The starting design was an 80-residue minibinder that sat with its second and third helices against a BLUF domain-containing protein from Cytophagia. All structures and binding effects described here were predicted by computation, and none was measured in an experiment.

Target sequence: MLYELIYRSTAKPGLTEQDLEDILKTARDFNQANNLTGCLLYHGGQFLQLLEGDFQILLDLYDRIKRDSRHREFLLLHMKETDQRVYTDWTMAFKSLDQNQLGKYSSVTEFTELVTNEKESSMSKELFQAISAALVSG

Starting binder sequence: SRIFRRYIKLFLKVIEKFEATGGKDKSGFLSNASIVFFDGEDALKDTTDKEILDFFDELYEALRNRDVDAAIAIIEEAAN

Computed backbone of the complex, before any changes:
């Protein structure tokens, strides 16, 4: 059963480029081993992540993500069954977006605007869909 | 605690919605219960109350196993 999970969090102050590389390496290794796919976004000190895969694996992964010391203020936005992956070929895509770049994909100006409700869950999903489409075309 | 009782009420609303489908939308139940579960676990992350800790541990195993009947039983027991 294919599920998708979207969450946001606040990056720890002083997060380095090496920290980001370590996050991505760990995520890509884990995702490859567990048939997970997804995308990690960084904007204004905030993370927004989509993960796709088996329900049981995603549920187990939640505790590991939440306990990761490289972020805080974890908020689950979305966890739903889905028919198709958005990021089929990506163990973990990554984009660091400034305001102009984010504005190309979404009306959202800050990830902290996103809360756990139907509208904001739809906005976060649409953002990931727009970024996925841009990755394919580019 | 008042926070825990609020989350129990939210879980009961998830059950009510599931029952409105005639007990047929198990995927919808699992999705909605998981959202309430993760939010409640975060809100109660500093608790030392054994009953609250046991509730989240038991419910986690039921959700992980996709056992809707067990999840409902755990929630309803906590509501008493």
């Amino acid at each position: 059963m294919l599920y998708e999970l979207i969450y946001r969090s606040t990056a720890k102050p002083g997060l380095t480029e090496q920290d980001l590389e370590d996050i991505l390496k760990t995520a890509r290794d884990f995702n490859q081993a567990n048939n997970l796919t997804g995308c990690l976004l960084y904007h204004g000190g905030q993370f927004l992540q989509l993960l796709e895969g088996d329900f049981q694996i995603l549920l187990d992964l939640y505790d590991r993500i939440k306990r990761d010391s490289r972020h805080r203020e974890f908020l689950l936005l979305h966890m739903k069954e889905t028919d198709q992956r958005v990021y089929t070929d990506w163990t973990m895509a990554f984009k660091s977006l400034d305001q102009n770049q984010l504005g190309k994909y979404s009306s959202v100006t800050e990830f902290t605007e996103l809360v756990t409700n139907e509208k904001e869950s739809s906005m976060s999903k649409e953002l990931f869909q727009a970024i996925s489409a841009a990755l394919v075309s580019g | 605690s008042r926070i825990f009782r609020r989350y129990i009420k939210l879980f009961l609303k998830v059950i009510e919605k599931f029952e409105a489908t005639g007990g047929k939308d198990k995927s919808g139940f699992l999705s909605n219960a998981s959202i309430v579960f993760f939010d409640g676990e975060d809100a109660l992350k500093d608790t030392t109350d054994k009953e609250i800790l046991d509730f989240f541990d038991e419910l986690y195993e039921a959700l992980r196993n996709r056992d809707v009947d067990a999840a409902i039983a755990i929630i309803e027991e906590a509501a008493n």

On binder helix 2, Ser27 hydrogen-bonded to the target's strand residues Tyr3 and Glu81, while Phe38 rested against target Leu59, Tyr62 and Leu76. Farther along, binder Glu41 lay near the like-charged target Asp63, and binder Asp42 formed a salt bridge with target Lys66.

Binder helix 3 faced a target helix. Its Tyr60 touched target Leu59 and hydrogen-bonded to target Asp60, while its Arg64 lay along target Gln56 and Leu59 and formed a salt bridge with the same aspartate. In the following loop, binder Arg66 met target Met1 and Phe55.

## Variant 1: Y60K

Substituting lysine for Tyr60 in binder helix 3 decreased predicted affinity relative to the starting design. The tyrosine had offered a ring to target Leu59 and a hydrogen bond to target Asp60. Lysine could in principle pair with the aspartate, but the variant could not be placed reliably on the target, suggesting that charge was a poor exchange for the ring and its hydroxyl.

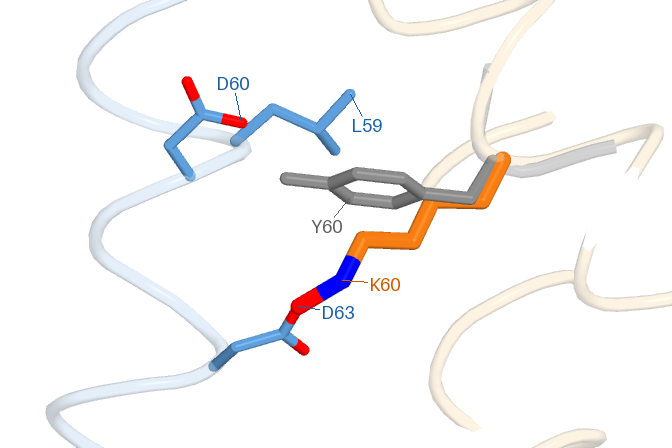
Close-up of Y60K, with the old side chain in gray, the new one in orange, and target Leu59, Asp60 and Asp63 in blue. Only one of the repeated predictions is pictured each time, with dashes for its possible hydrogen bonds; only those that persist from model to model count as bonds in the text.

## Variant 2: S31Q

With S31Q, in binder helix 2, predicted affinity decreased. Ser31 had only grazed target Tyr3, Met79, Lys80 and Glu81, and with glutamine there was no dependable binding arrangement. The longer side chain may have needed more room than this part of the interface offered.

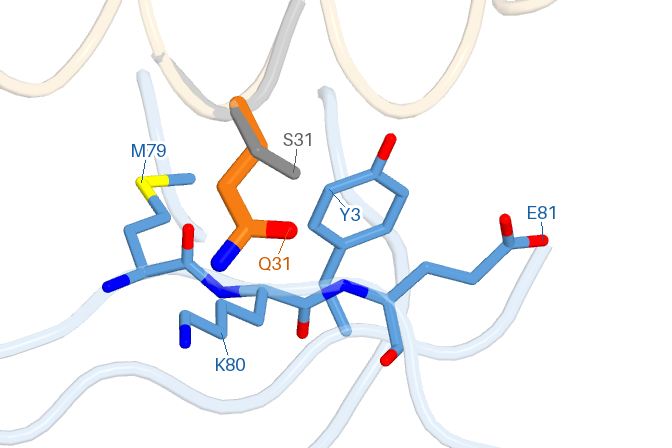
S31Q laid onto the earlier design's pose, beside target Tyr3, Met79, Lys80 and Glu81.

## Variant 3: S31G

Replacing binder Ser31 with glycine increased predicted affinity greatly, and this variant became the current lead. Gly31 itself made only faint contact with target Tyr3 and Met79. Elsewhere, binder Ile35 settled against target Leu76 and His78, and binder Lys17 gained a salt bridge to target Glu118. Binder Ser27 lost a hydrogen bond to target Tyr3, though the backbone one remained, and binder Phe38 and Asp42 gave up packing against target Leu76 and Lys66, respectively.

Taken with the glutamine result, this suggested that space at position 31 was tight, and that removing the side chain let helix 2 sit more favorably on the target's strands.

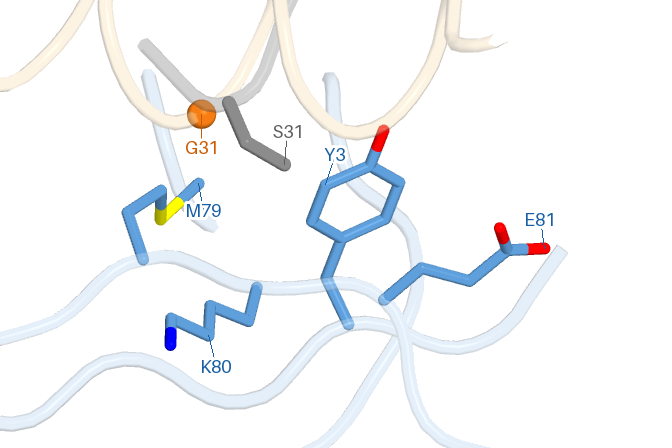
S31G with target Tyr3, Met79, Lys80 and Glu81.

## Variant 4: R64Q

Made in helix 3 of the lead carrying S31G, R64Q caused a large decrease in predicted affinity. Arg64 had lain against target Gln56 and formed a salt bridge with target Asp60. Glutamine is shorter and uncharged, so it may have been unable to reach and hold the aspartate. No well-defined complex emerged.

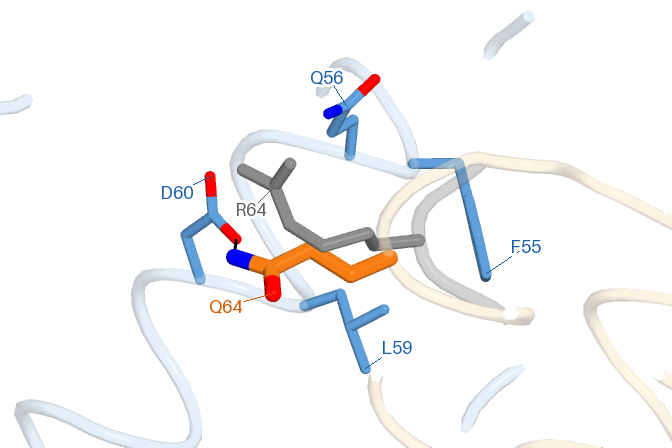
R64Q with target Phe55, Gln56, Leu59 and Asp60.

## Variant 5: Y60I

When isoleucine replaced binder Tyr60, predicted affinity decreased sharply. The contact with target Leu59 and the hydrogen bond to target Asp60 disappeared, and Ile60 found no lasting partner. Binder Phe38 also lost its contact with target Asp63. Hydrophobic character alone appeared insufficient, since isoleucine has neither the reach nor the polar tip of tyrosine.

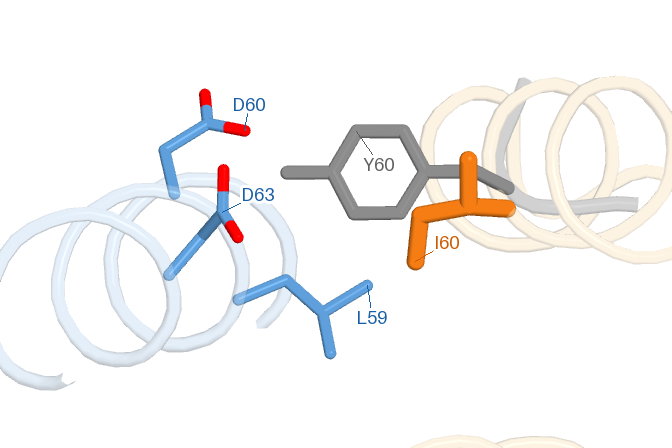
Y60I with target Leu59, Asp60 and Asp63.

## Variant 6: S27W

Tryptophan in place of Ser27, in binder helix 2, greatly decreased predicted affinity. The serine had made a backbone hydrogen bond with target Tyr3 and had both touched and hydrogen-bonded to target Glu81. The variant's position on the target was uncertain, plausibly because a bulky indole could not fit where a small hydroxyl had been.

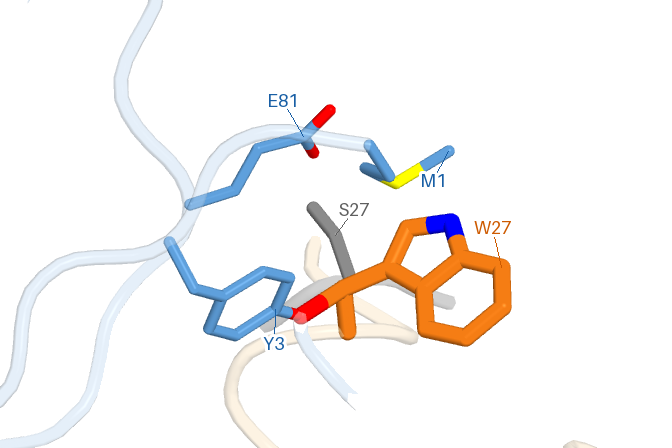
S27W with target Met1, Tyr3 and Glu81.

## Variant 7: L63W

The substitution L63W, in binder helix 3, brought a large decrease in predicted affinity. Leu63 had only brushed target Phe55 and Leu59. Such light contact can mean there is a gap to fill, but the tryptophan variant had no reliable docking arrangement. Its ring may have disturbed how the helices met the target.

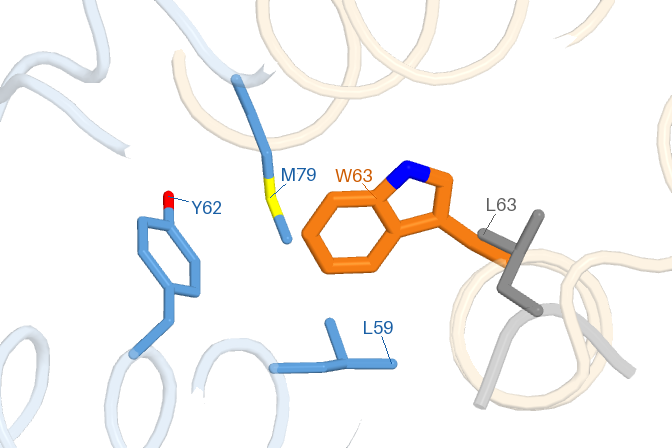
L63W with target Leu59, Tyr62 and Met79.

## Variant 8: S27A

Changing binder Ser27 to alanine decreased predicted affinity steeply. Ala27 kept the backbone hydrogen bond with target Tyr3 and still touched target Glu81, but it could not hydrogen-bond to that carboxylate. Binder Ile35 also lost contact with target His78. Because alanine is serine without its hydroxyl, the comparison suggested that this group mattered, and that small size alone was not enough.

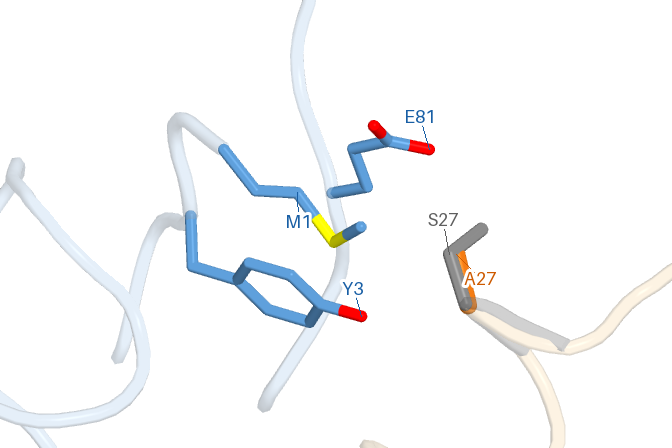
S27A with target Met1, Tyr3 and Glu81.

## Variant 9: Y60R

With arginine at binder position 60, predicted affinity decreased greatly. Whereas Tyr60 had engaged target Leu59 and Asp60, the variant gave no trustworthy bound structure. Arginine, like lysine, complements an aspartate in charge, yet neither replaced tyrosine. Together with isoleucine, they pointed to a preference for an aromatic ring bearing a hydrogen-bonding group.

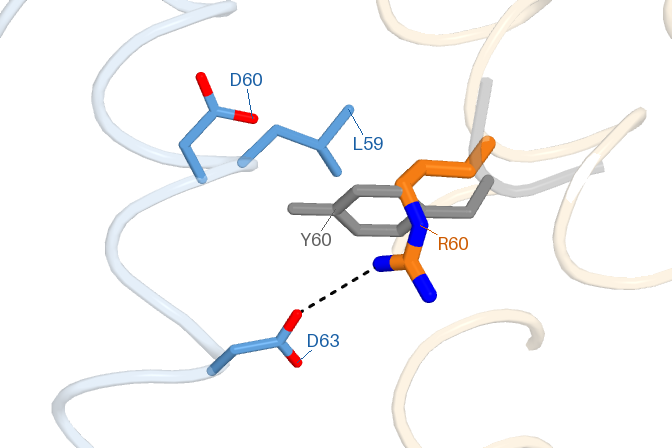
Y60R with target Leu59, Asp60 and Asp63.

## Variant 10: F38L

Exchanging Phe38 in binder helix 2 for leucine produced a large decrease in predicted affinity. In the current lead, the phenyl ring lay against Leu59, Tyr62, Asp63 and Lys66, spanning successive turns of the target helix. Leucine is smaller and probably could not cover that surface, although the variant's placement was too uncertain to show its contacts.

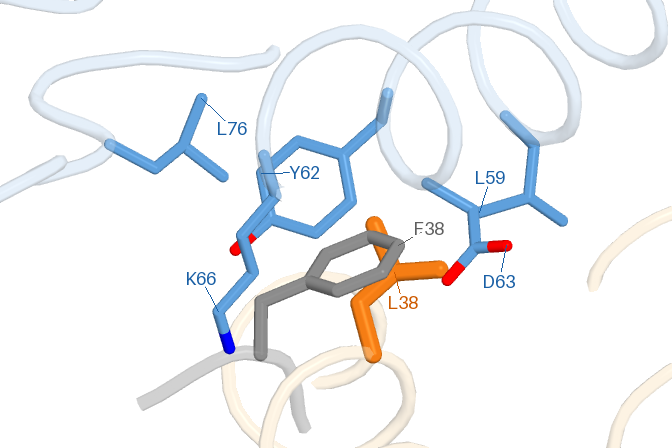
F38L with target Leu59, Tyr62, Asp63, Lys66 and Leu76.

## Variant 11: F38I

Isoleucine at binder position 38 also decreased predicted affinity sharply. No convincing arrangement replaced the fit of Phe38 along the target helix. Leucine and isoleucine branch differently but fared alike, which implied that the site favored the size and flat face of the aromatic ring.

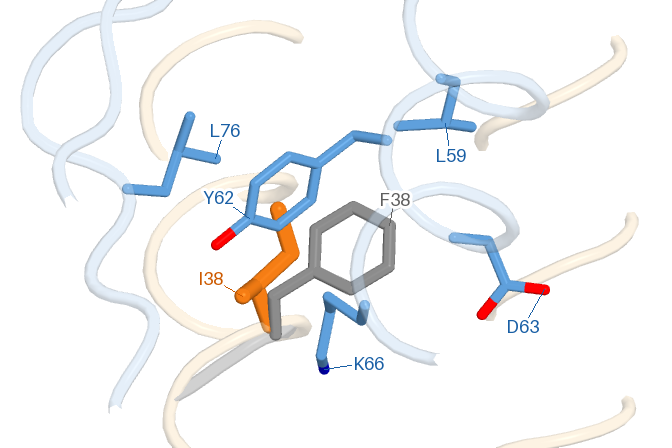
F38I laid onto the earlier design's pose, beside target Leu59, Tyr62, Asp63, Lys66 and Leu76.

## Variant 12: S27L

When binder Ser27 became leucine, predicted affinity decreased greatly. Leucine adds bulk and cannot reproduce the side-chain hydrogen bond to target Glu81, and the complex became poorly defined. Alanine, leucine and tryptophan all lacked the hydroxyl, but only alanine kept a clear binding position, so crowding may have been a further problem for the larger two.

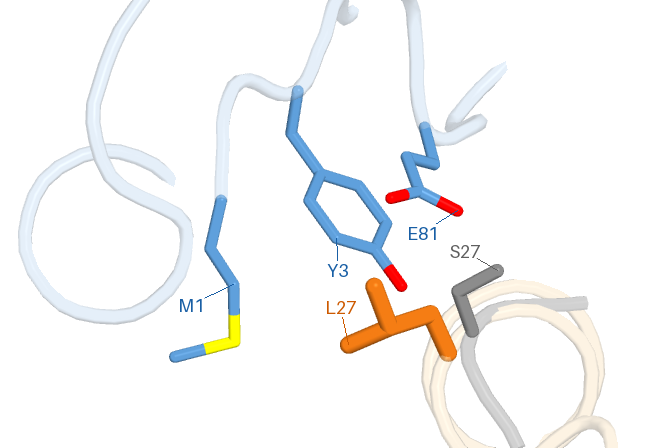
S27L with target Met1, Tyr3 and Glu81.

## Variant 13: L30F

The substitution L30F, in binder helix 2, led to a large decrease in predicted affinity. Both leucine and phenylalanine rested against target Phe55. Binder Arg64 gained packing against target Asp60, while binder Ile35 lost contact with target His78. The larger ring may have shifted helix 2, but these modest changes did not explain the size of the effect.

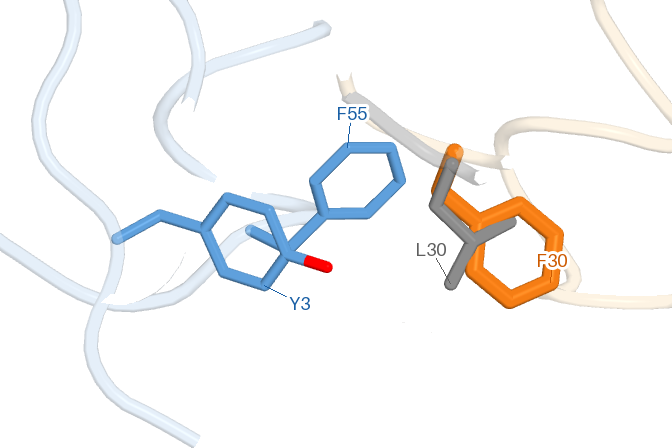
L30F with target Tyr3 and Phe55.

## Variant 14: D39N

Converting Asp39 in binder helix 2 to asparagine increased predicted affinity. The aspartate had no consistent target contact, whereas Asn39 lay against target Leu76 and hydrogen-bonded to its backbone. Binder Phe38 regained contact with that leucine, although binder Ile35 lost one with target Thr116.

Asparagine resembles aspartate in shape, but its neutral amide can donate a hydrogen bond as well as accept one, which probably suited the backbone of the target strand. The current lead now carried S31G/D39N.

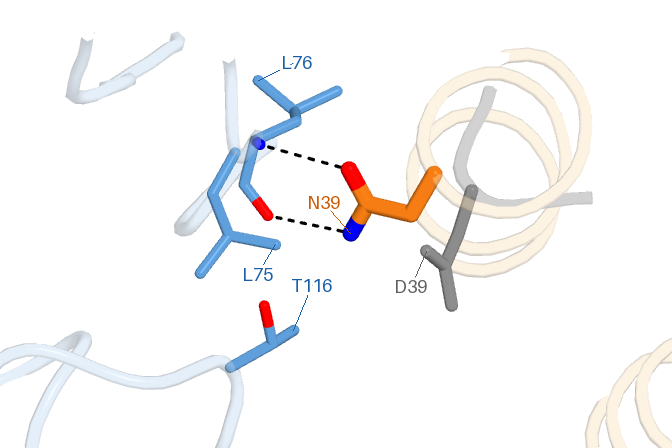
D39N with target Leu75, Leu76 and Thr116.

## Variant 15: L63W

Introduced into the S31G/D39N lead, L63W decreased predicted affinity. This time the complex remained well defined, and Trp63 pressed against target Phe55 and Leu59, which leucine had only skimmed. Binder Ser34 gained contact with target Met79, while binder Tyr60 lost contact with target Asp63. The penalty was smaller than in variant 7, but the added packing apparently did not repay the cost of accommodating the ring.

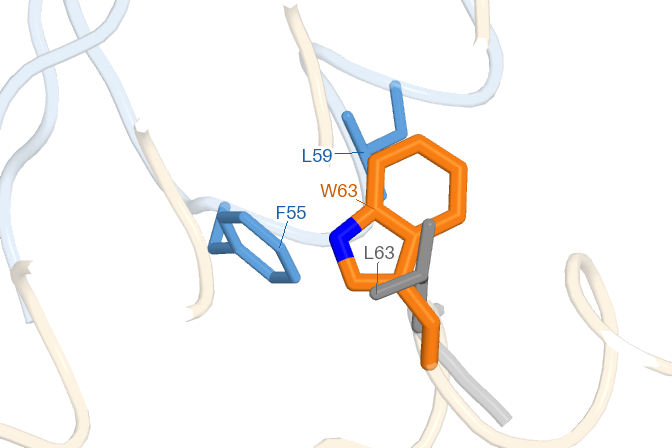
L63W with target Phe55 and Leu59.

## Variant 16: S34K

Lysine in place of Ser34, in binder helix 2, decreased predicted affinity sharply. The serine had sat just within reach of target Phe55, Leu59, Leu76 and Met79, and the variant could not be positioned with any certainty. A long, charged side chain was probably hard to bury among these nonpolar residues.

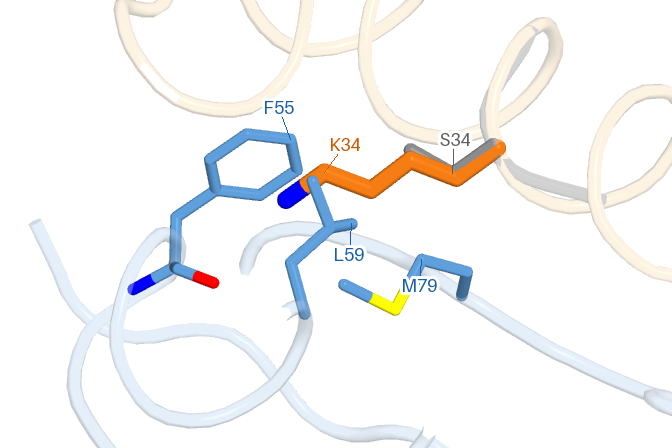
S34K laid onto the earlier design's pose, beside target Phe55, Leu59 and Met79.

## Variant 17: K17E

The charge reversal K17E, in binder helix 1, left predicted affinity about the same. Despite the salt bridge seen in variant 3, Lys17 had no persistent target contact in the current lead, and Glu17 made none either, which may explain the tolerance. Binder Ile35 recovered its contact with target Thr116, but the substitution was not carried forward.

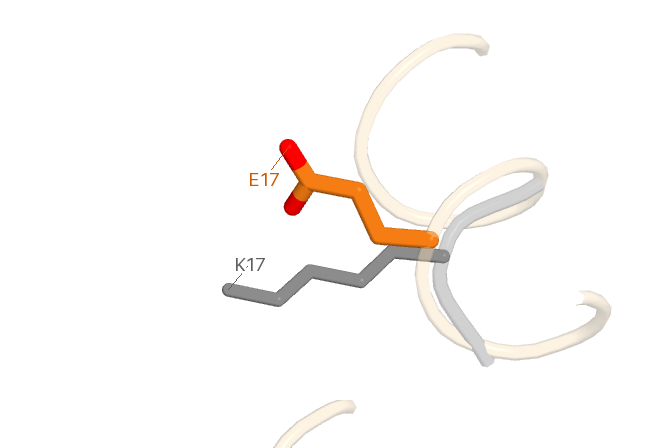
K17E, with no target residue close enough to be drawn.

## Variant 18: N65D

With N65D, in binder helix 3, predicted affinity was essentially unchanged. Asn65 had made glancing contact with target Gln56, and Asp65 had no regular partner, while neighboring binder Arg64 gained packing against target Asp60. Position 65 seemed peripheral to the interface, and the current lead kept its asparagine.

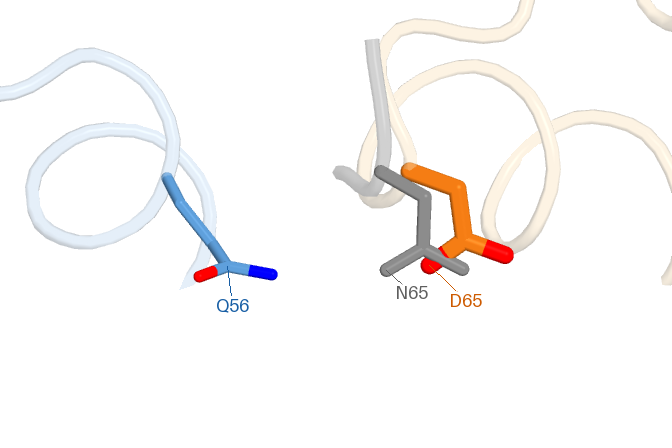
N65D with target Gln56.

## Variant 19: R64H

Histidine at binder position 64 made no appreciable difference to predicted affinity. His64 preserved arginine's packing and backbone hydrogen bond with target Gln56, added contact with target Leu59, and replaced the salt bridge to target Asp60 with a hydrogen bond. Binder Arg66 gained contact with target Gln56, while binder Tyr60 lost contact with target Asp63.

A salt bridge therefore seemed dispensable if the side chain could still pack well and bond to the aspartate, as glutamine apparently could not. The current lead retained Arg64.

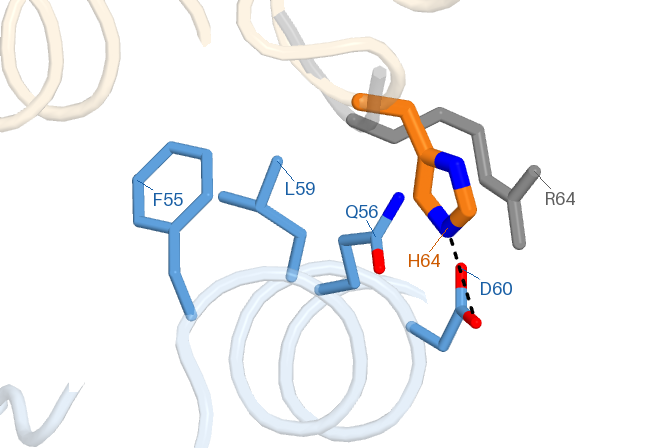
R64H with target Phe55, Gln56, Leu59 and Asp60.

## The final design and the target's preferences

The best design of the series was S31G/D39N. Its predicted affinity was far higher than that of the starting design, and its interface was modelled with confidence.

Final binder sequence: SRIFRRYIKLFLKVIEKFEATGGKDKSGFLGNASIVFFNGEDALKDTTDKEILDFFDELYEALRNRDVDAAIAIIEEAAN

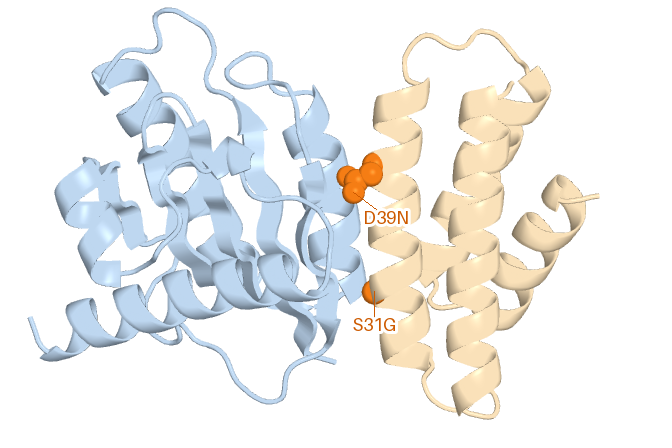
The whole final complex, with the target in pale blue, the binder in pale orange, and the substitutions S31G/D39N as orange spheres.

Along the target's strands, the predictions favored compact binder residues: serine at 27 to hydrogen-bond with target Tyr3 and Glu81, glycine at 31 where room appeared scarce, and asparagine at 39 to bond with the backbone of target Leu76. Between them, binder Ile35 covered target Leu76, His78 and Met79, although it was never varied.

Against the target helix, the predictions favored phenylalanine at binder position 38 and tyrosine at 60, both touching target Leu59, and leucine at 30 beside target Phe55. Binder position 64 was best served by arginine or histidine, each able to lie against target Gln56 and bond to target Asp60. Salt bridges from binder Glu41 and Asp42 to target Lys66, and from binder Arg66 to target Asp54, completed the modelled interface, though their contributions were untested.

Binder positions 17 and 65 tolerated acidic residues. The changes to avoid, according to the predictions, were adding bulk at 27, 30, 31, 34 or 63, removing the hydroxyl at 27, placing glutamine at 64, and giving up the aromatic ring at 38 or 60.